Antibody side chains against a charged face of ribosomal protein uL18

This site posed a problem of mixed chemistry. A helix carried lysines and glutamates around small nonpolar patches, while the neighbouring strands and loops offered backbone groups for hydrogen bonding. A binder had to cover the greasy parts while leaving the charges either paired or in water. The target was large ribosomal subunit protein uL18 from Bacteroides fragilis, and the binder was an antibody Fv.

Target sequence: MTTKIERRIKIKYRVRNKVSGTAARPRMSVFRSNKQIYVQIIDDLSGKTLAAASSLGMTEKLPKKEVAAKVGEIIAKKAQEAGITTVVFDRNGYLYHGRVKEVADAARNGGLKF

Starting Fv: VH: QVQLQESGPGLVKPSETLSLTCTVSGFPVDDATWHWVRQAPGKGLEWLGVIFPNERTKYNTPFTSRLTISVDTSKNQFSLKLSSVTAADTAVYYCARSGVMGFDHWGQGTLVTVSS VL: EIVLTQSPDFQSVTPKEKVTITCRASQSVSFFLHWYQQKPDQSPKLLIKHATTLESGIPSRFSGSGSGTDFTLTINSLEAEDAATYYCQQDRSTPYTFGQGTKLEIK

Predicted structure:
């Protein structure tokens, strides 16, 4: 009985930790490396990438947080032009601070709801 | 390598429908944003419209009643139909992909002449 | 609709000179402005993206600057192959628009 209850709690936490997007509320996923930051908006049911933005090819020497903010502004513009206003944010295991937070803040400031 | 190629009739009669197809190779047509752009002889570039991966479209204001852009994923193509054409629609028509930034891939263009 | 006005419409230039082309937007486009080069009978080619970022494979003599409403394309040492028509284009909002073009010719 106790073990069965513990398994259900673990399954609930695992399910809650997985983020899945739909056409109506697609998943905005962030990936970062030491040099780059990438954002995608994905309909997980269809497997389609509905919008994408990245810092790849940006040649200006800017603080990494400013680059992240630009990427956030780009993804918000692209999403809204495609009719996407509400997303589910997937920080992809990264902590919500630094460049990940800058992307999210810029995307909200650009009109995305999440 | 992403490549785009326009195809369709080079001559269209006035009042008929101009129909063009852009064949995409090297990239799934349902995973990017695609555009049509035209250029009348000796003139500048004019954006016609866009289709997004979710198949939503937006058209330039003068074309909202005449223009249809659509996708055929089975053939990896997207297409343009422009109804009720006149001589003013004579132009080179380009298909293009918008990447992360700007129109990073273009077809070579196809001339469409509207003439009796 | 955002109107992009380029200056000059036409310029005849000597090789190795510095060339400056401007693009003014009727309202702010932030950094959502791109530059294209088009040679006769060819498709446009992306040169500069997001006002300042050089596209891969484009010579470093090309550069872009500006934000908001005022943008500049610079060719620091003109080469004969740079004779072309140059367009600015905004994708800040639909309808997307191009400038009227700037034709550069070699003296």
């Amino acid at each position: 009985m106790t073990t069965k209850i513990e398994r259900r709690i673990k399954i609930k936490y695992r399910v809650r930790n997985k983020v899945s997007g739909t056409a109506a509320r697609p998943r905005m996923s962030v990936f970062r490396s030491n040099k780059q930051i990438y954002v995608q908006i994905i309909d997980d049911l269809s497997g389609k990438t509905l919008a994408a933005a990245s810092s790849l090819g940006m040649t200006e020497k800017l603080p990494k947080k400013e680059v992240a903010a630009k990427v956030g502004e780009i993804i918000a513009k692209k999403a809204q032009e495609a009719g996407i206003t509400t997303v589910v944010f997937d920080r992809n295991g990264y902590l919500y601070h630094g460049r990940v937070k800058e992307v999210a803040d810029a995307a909200r400031n650009g009109g995305l709801k999440f | 390598q992403v490549q785009l190629q326009e195809s369709g009739p080079g001559l269209v009669k006035p009042s008929e429908t101009l129909s063009l197809t852009c064949t995409v190779s090297g990239f799934p047509v349902d995973d990017a944003t695609w555009h049509w752009v035209r250029q009348a002889p000796g003139k500048g570039l004019e954006w016609l419209g866009v289709i997004f991966p979710n198949e939503r479209t937006k058209y330039n204001t003068p074309f909202t009643s005449r223009l249809t852009i659509s996708v055929d994923t089975s053939k990896n193509q997207f297409s343009l139909k422009l109804s009720s054409v006149t001589a003013a629609d004579t132009a080179v028509y380009y298909c293009a992909r918008s990447g992360v930034m700007g129109f990073d891939h273009w077809g070579q263009g196809t001339l469409v002449t509207v003439s009796s | 609709e955002i109107v992009l006005t380029q200056s000059p419409d036409f310029q005849s230039v000597t090789p190795k000179e510095k060339v400056t082309i401007t693009c003014r937007a009727s309202q702010s486009v932030s950094f959502f402005l791109h530059w294209y080069q088009q040679k006769p009978d060819q498709s446009p080619k992306l040169l500069i993206k997001h006002a300042t970022t050089l596209e891969s494979g484009i010579p470093s003599r090309f550069s872009g600057s500006g934000s908001g409403t005022d943008f500049t394309l610079t060719i620091n040492s003109l080469e004969a192959e740079d004779a072309a028509t140059y367009y600015c284009q905004q994708d800040r909002s639909t309808p997307y628009t191009f400038g009227q073009g700037t034709k550069l010719e070699i003296k």

All structures and binding effects here were computed, and would take experiments to confirm. Numbering is sequential along each chain rather than by an antibody scheme. Binder residues carry VH or VL, and residues without either label belong to the target.

In the starting model, VL CDR1 lay against the helix at Lys70, Glu73, Ile74 and Lys77, with VL CDR2 beside the loop from Gly57 to Glu60. VH CDR2 covered Leu50 and the helix end around Ala82, and VH CDR3 reached Ala53 and Lys78. A script chose the replacements, and each round was compared with the reference, meaning the best design up to that point.

Carrying VH P53V and VL T53S, the round 1 variant was predicted to bind more strongly than the start. VH Val53 rested against Leu50, as the proline had. VL Thr53 had lain against Gly57 and Met58, whereas the serine hydrogen bonded to Glu60 and the Thr59 backbone. The VL Leu54 backbone also gained a bond to Thr59, and VH Asp30 formed a salt bridge with Lys48. Better polar pairing may explain the gain, though neither replacement was tested alone. Both went into the new reference.

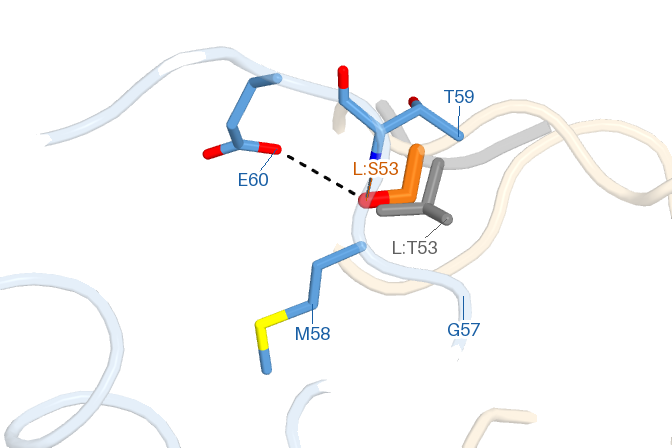
VL T53S beside Gly57, Met58, Thr59 and Glu60, with the old side chain gray, the new one orange and target residues blue. These views use one predicted model apiece and draw its polar contacts as dashes; a bond that most other predictions lack is treated as absent in the text.

In round 2, VH N54H with VL D91S seemed to hurt predicted binding badly. VH Asn54 had hydrogen bonded to the Ala82 backbone, and the backbone of VL Asp91, in CDR3, to Lys77. The variant could not be placed reliably on the target, so its contacts and the share of blame remained unknown. Both replacements were dropped.

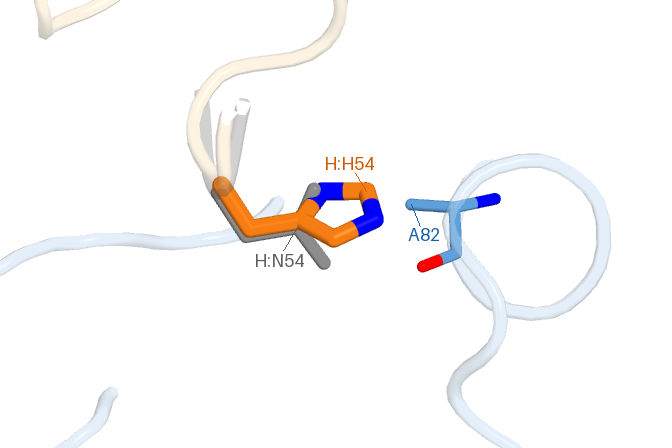
VH N54H near Ala82, with the variant laid onto the earlier design's pose.

Round 3 put VH V100Y into CDR3, and computed affinity roughly matched the reference. The backbone hydrogen bond to Lys78 survived, and the tyrosine added a contact with Ser54. There was evidently room for a ring, but laying it against a small polar residue seemed to earn little. Valine stayed.

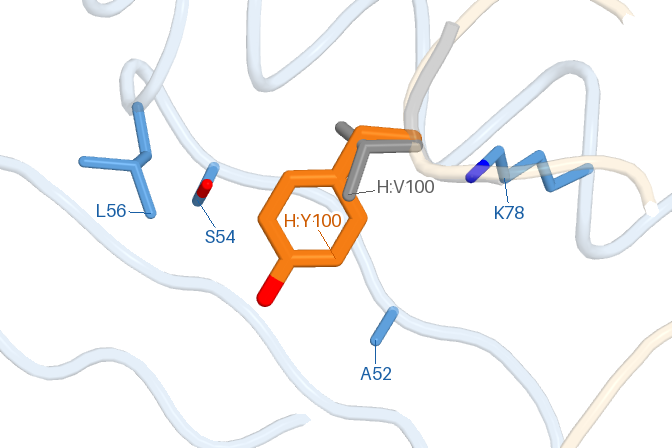
VH V100Y among Ala52, Ser54, Leu56 and Lys78.

Under VH D30T and VL F32P in round 4, predicted affinity fell steeply. VH Asp30 had paired with Lys48, and VL Phe32 had covered Glu73, Ile74 and Lys77. No dependable model of the new complex emerged. Proline removes the aromatic face and constrains the backbone, so it might have distorted VL CDR1, but this round could not separate that from the lost charge. The reference was unchanged.

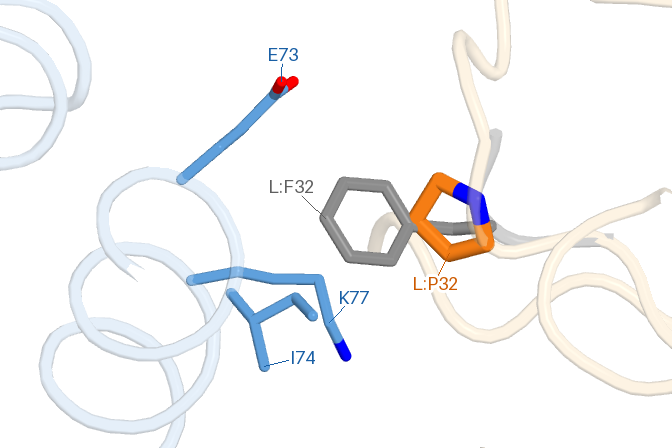
VL F32P beside Glu73, Ile74 and Lys77, superimposed on the earlier design's pose.

With VH F52E alone, the round 5 variant was expected to be a far weaker binder. The CDR2 phenylalanine had rested on Glu81 and Ala82, while the glutamate variant had no trustworthy binding orientation. A likely reading was that it removed a broad packing surface and brought a negative charge up to the negative Glu81. Phenylalanine was retained.

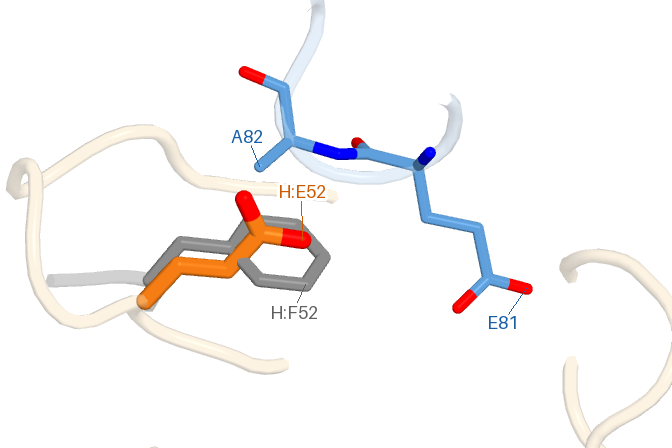
VH F52E near Glu81 and Ala82, overlaid on the earlier design's pose.

The VH V100E replacement in round 6 seemed to help modelled binding. Valine had contributed a backbone bond to Lys78, whereas glutamate lay against Ala53 and hydrogen bonded to both the backbone and side chain of Ser54. Since tyrosine had reached Ser54 without benefit, this strand apparently rewarded a well-placed hydrogen bond acceptor more than bulk. This variant became the reference.

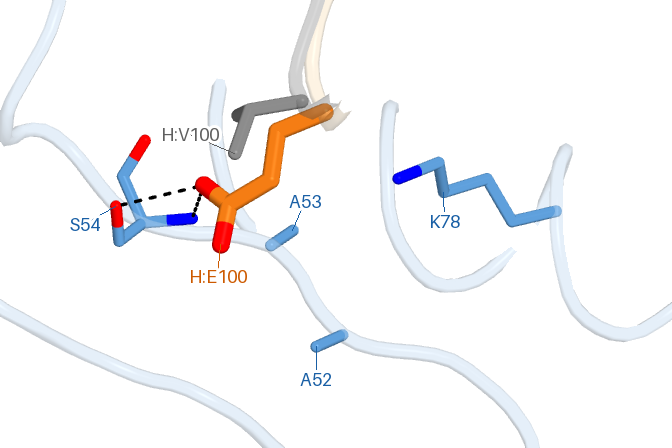
VH V100E with Ala52, Ala53, Ser54 and Lys78.

Round 7 combined VH N54I and VH G99Q, and predicted affinity decreased. The isoleucine still touched Ala82 but could not bond to its backbone as asparagine had. VH Gly99 had made a backbone bond to Lys78, while the glutamine found no lasting partner. VH Glu100 gained a salt bridge with Lys78 and VH Arg56 a bond to the Gln80 backbone, but VH Phe52 left Ala82, and the bridges that VH Asp30 and VH Asp31 had been making with Lys48 disappeared. Either replacement could have driven this rearrangement, and neither was kept.

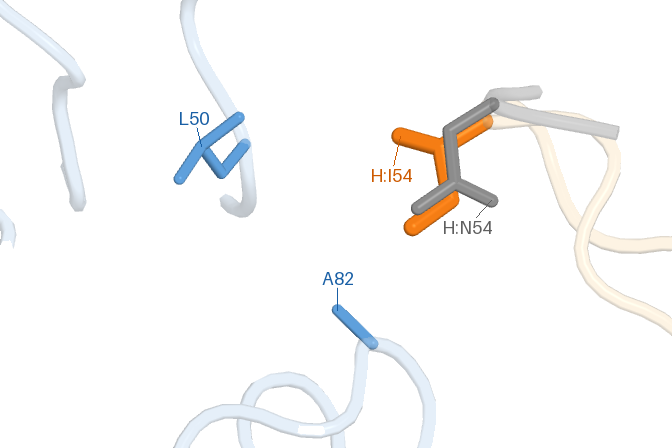
VH N54I near Leu50 and Ala82, with the old binder laid onto the new pose.

Under VH V53H in round 8, computed affinity went down. Histidine exchanged valine's nonpolar contact with Leu50 for a hydrogen bond to that residue's backbone. VH Arg56 picked up contacts with Glu81 and Ala82, but the Lys48 salt bridges and the contact of VH Phe52 with Ala82 were lost. The larger, more polar ring probably unsettled its neighbours, and valine remained.

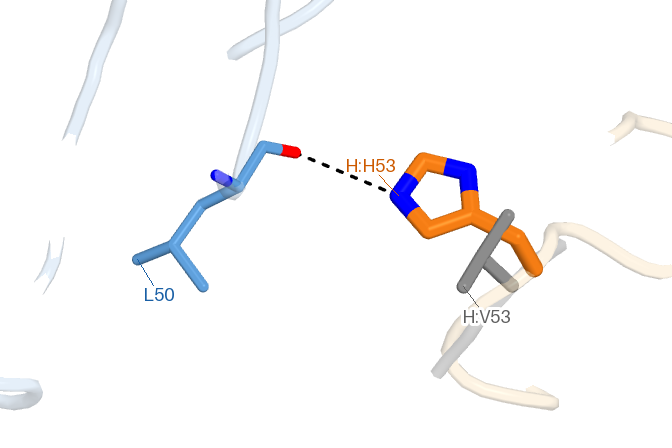
VH V53H beside Leu50, with the old binder superimposed on the new pose.

Carrying VL F31V and VL L54S, the round 9 variant was predicted to bind much more weakly. VL Phe31 had spread across Lys70, Glu73 and Ile74, whereas valine only grazed Lys70 and Glu73. VL Ser54 preserved the leucine's backbone bond to Thr59. The contacts pointed toward lost coverage of the helix, although the pairing left that unproven. The variant was set aside.

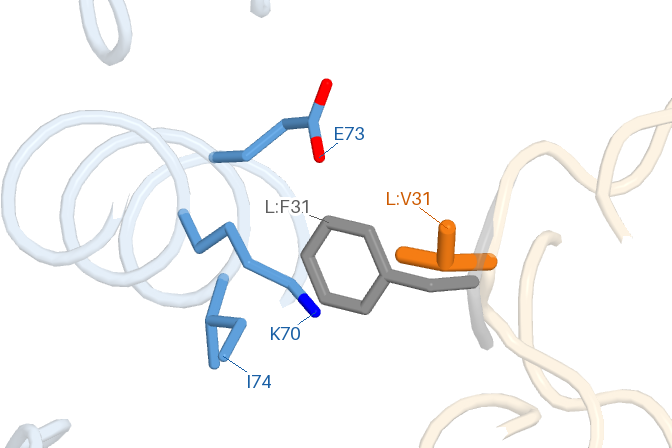
VL F31V facing Lys70, Glu73 and Ile74.

In round 10, VL F31Y appeared to hurt predicted binding. Tyrosine held on to Lys70 but lost Glu73 and Ile74. VH Met101 gained contact with Ile74, while VH Asp31 lost its bridge to Lys48 and VH Arg56 a bond to the Ala82 backbone. The added hydroxyl needs space and a polar partner, and may have kept the ring from settling on the helix. The reference kept phenylalanine.

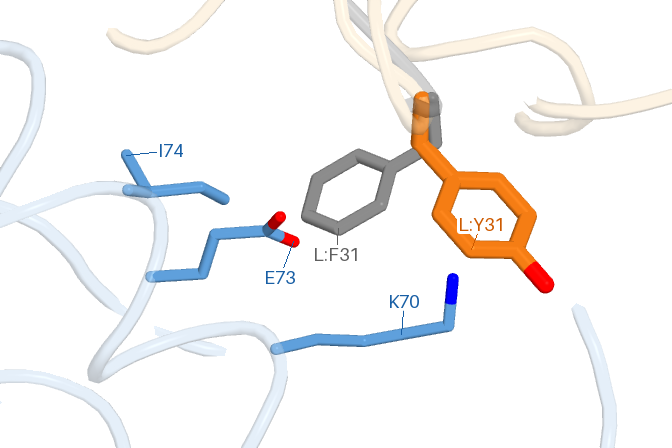
VL F31Y alongside Lys70, Glu73 and Ile74.

Round 11 placed VL T94L in CDR3, and modelled affinity increased. Threonine had hardly reached Glu81, while the longer leucine settled against it. Glutamate has methylene groups below its charged tip, and covering these plausibly supplied the gain, even though VH Met101 lost a contact with Gly57. The leucine was carried forward in the new reference.

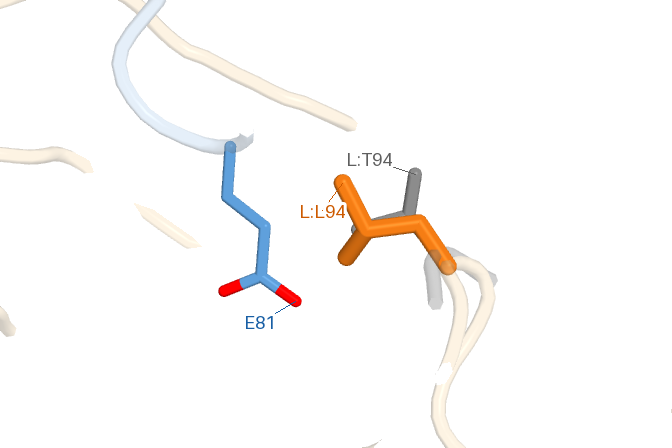
VL T94L next to Glu81.

Under VH F52K and VH G99D in round 12, expected affinity dropped sharply. The phenylalanine had covered Glu81 and Ala82, and the glycine had brushed Lys78, but neither new residue held a stable contact. The Fv shifted, gaining contacts with Lys77, Lys78 and Glu81 while VH Asp30, VH Val53 and VH Asn54 lost their holds on Lys48, Leu50 and Ala82, respectively. Charges that looked complementary on paper thus formed no salt bridges, and both were discarded.

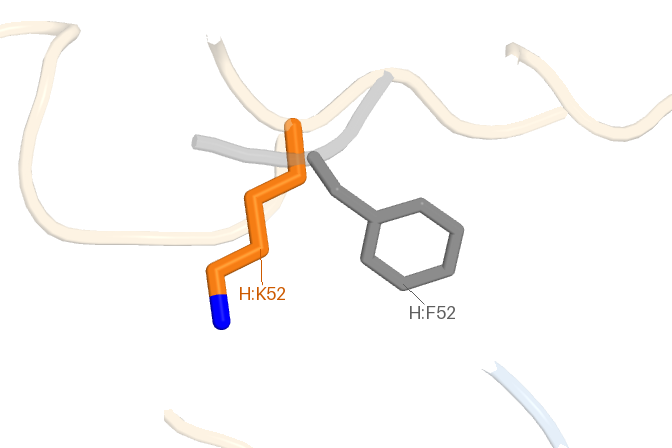
VH F52K with the old binder laid onto the new pose and no target residue close enough to draw.

With VH R56F and VL F31I, the round 13 variant was predicted to be a much weaker binder. VH Phe56 kept the arginine's contact with Gly83 and added Ala82. VL Ile31, however, reached only Lys70, giving up Glu73 and Ile74, and VL Lys49, VL Thr52 and VL Ser53 lost contacts along the Gly57 to Glu60 loop. This fitted the idea that a branched side chain could not stand in for the flat ring, without clearing the VH replacement. Neither was adopted.

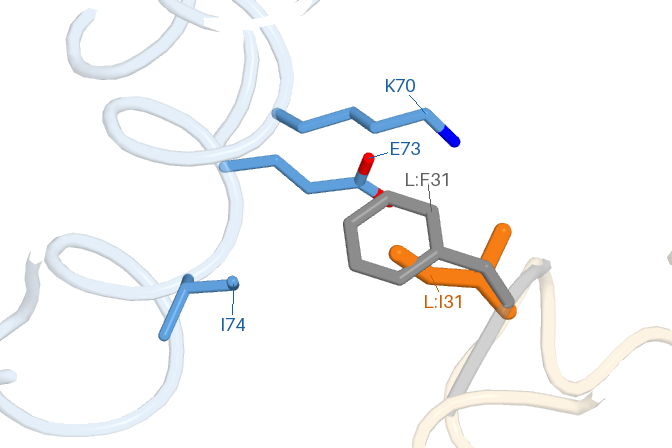
VL F31I opposite Lys70, Glu73 and Ile74.

The VH D31M replacement in round 14 seemed to do essentially nothing to computed binding. The CDR1 aspartate's salt bridge with Lys48 vanished, methionine made no consistent contact, and VH Met101 regained Gly57. That bridge was perhaps worth little with VH Asp30 also serving the same lysine. The reference stood.

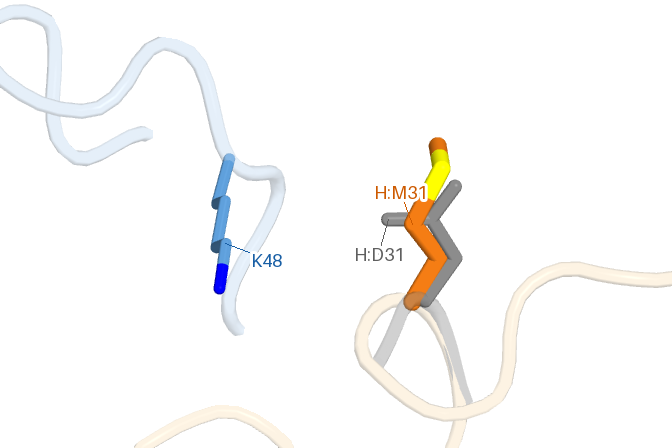
VH D31M near Lys48.

Round 15 introduced VL L54K, and predicted affinity was about level with the reference. Lysine made the same backbone hydrogen bond to Thr59 as leucine, and as serine had earlier. A main-chain contact can be largely indifferent to the side chain, which probably explained the tolerance here. Leucine was left in place.

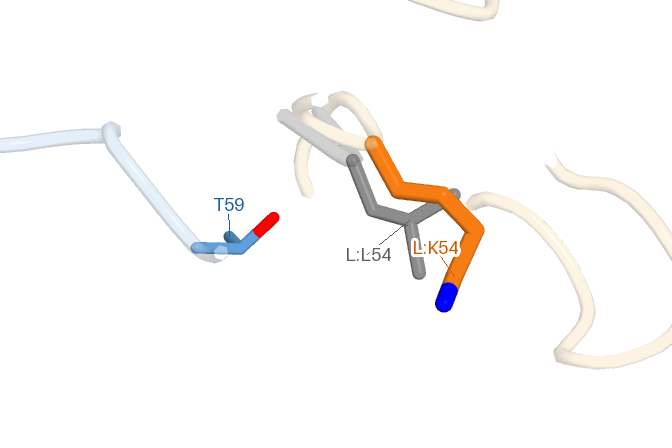
VL L54K beside Thr59.

Under VH V53Y in round 16, modelled affinity declined. In this reference valine touched both Lys48 and Leu50, while tyrosine kept only Leu50, and VH Arg56 came away from Gly83. Together with the histidine result, this suggested that an aromatic ring fitted poorly against this strand. The replacement was not kept.

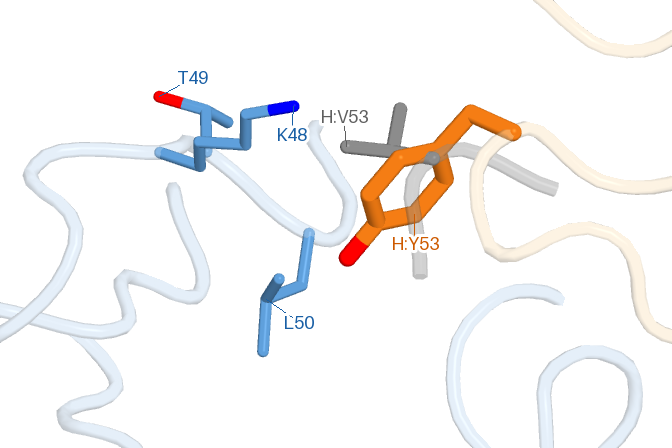
VH V53Y against Lys48, Thr49 and Leu50.

Carrying VH D30T and VL F32L, the round 17 variant was predicted to bind about as well as the reference, which it did not displace. Threonine gave up the Lys48 bridge, and leucine only skimmed Ile74 and Lys77 where phenylalanine had covered them and Glu73. VH Met101 gained Gly57, but the contacts did not really explain why the losses cost so little. Because VH D30T was tolerated here, proline became the likelier culprit in round 4, although the reference had changed in between.

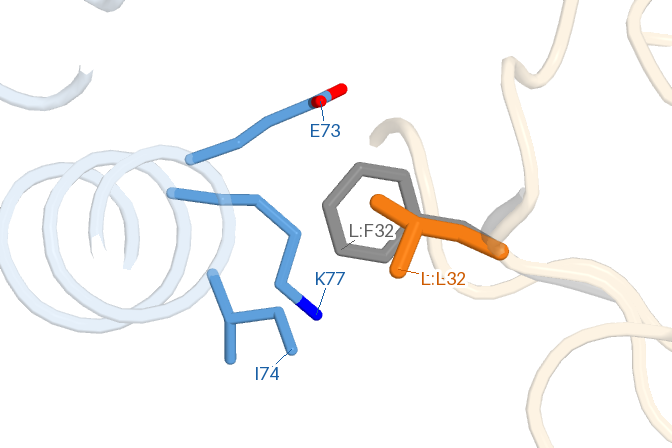
VL F32L with Glu73, Ile74 and Lys77.

In round 18, VL S53Y with VL R92K seemed to make little difference to predicted binding. Tyrosine traded serine's bond to the Thr59 backbone for packing against Met58 and Glu60 and hydrogen bonds to Glu60 and Lys70. Meanwhile VL Lys49, VL Thr52 and VL Leu54 lost contacts with the same target loop, so gains and losses may have cancelled. VL Lys92, like the arginine, stayed at the fringe of Lys77 and Glu81. Neither replacement was carried forward.

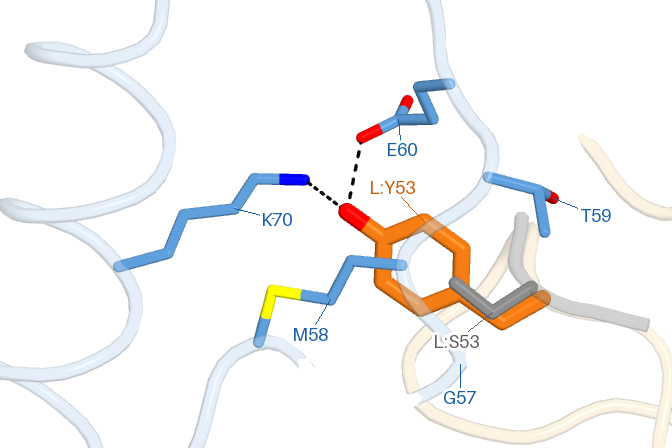
VL S53Y among Gly57, Met58, Thr59, Glu60 and Lys70.

The best design overall was the round 11 variant, carrying VH P53V, VH V100E, VL T53S and VL T94L. It was predicted to bind far better than the start, and its interface was modelled with confidence.

Final Fv: VH: QVQLQESGPGLVKPSETLSLTCTVSGFPVDDATWHWVRQAPGKGLEWLGVIFVNERTKYNTPFTSRLTISVDTSKNQFSLKLSSVTAADTAVYYCARSGEMGFDHWGQGTLVTVSS VL: EIVLTQSPDFQSVTPKEKVTITCRASQSVSFFLHWYQQKPDQSPKLLIKHATSLESGIPSRFSGSGSGTDFTLTINSLEAEDAATYYCQQDRSLPYTFGQGTKLEIK

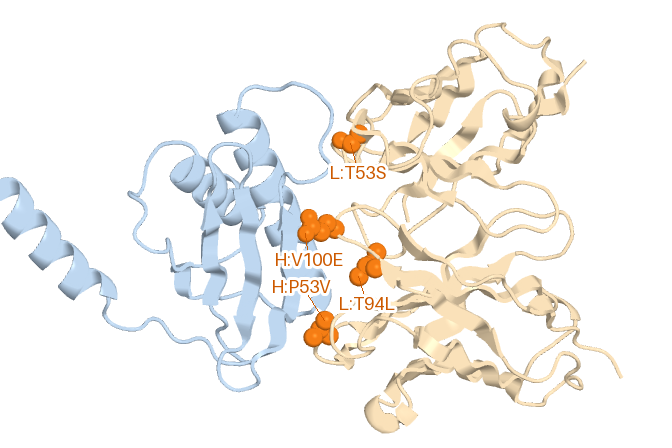
The whole final complex, with the target pale blue, the binder pale orange and side chains that differ from the start as orange spheres.

Taken together, the predictions favored a phenylalanine at each end of the contacted helix: VL Phe31 over Lys70, Glu73 and Ile74, and VH Phe52 over Glu81 and Ala82. Every variant that altered either fared worse, including a single replacement at each. They also favored a leucine at VL 94 to reach Glu81, a compact nonpolar residue at VH 53 against Leu50, and a glutamate at VH 100 to hydrogen bond with Ser54. Serine at VL 53, asparagine at VH 54, glycine at VH 99 and aspartate at VL 91 belonged to the favored arrangement, but were only ever changed alongside another position.

The models allowed more freedom at VH 30, VH 31, VL 54 and VL 92, and accepted leucine at VL 32 and tyrosine at VL 53 in the pairs tried. They argued against a charge at VH 52, aromatic rings at VH 53, even an added hydroxyl at VL 31, and probably proline at VL 32. Despite all the charge on this face, predicted binding seemed to depend more on well-fitted packing and hydrogen bonds than on any one salt bridge to Lys48.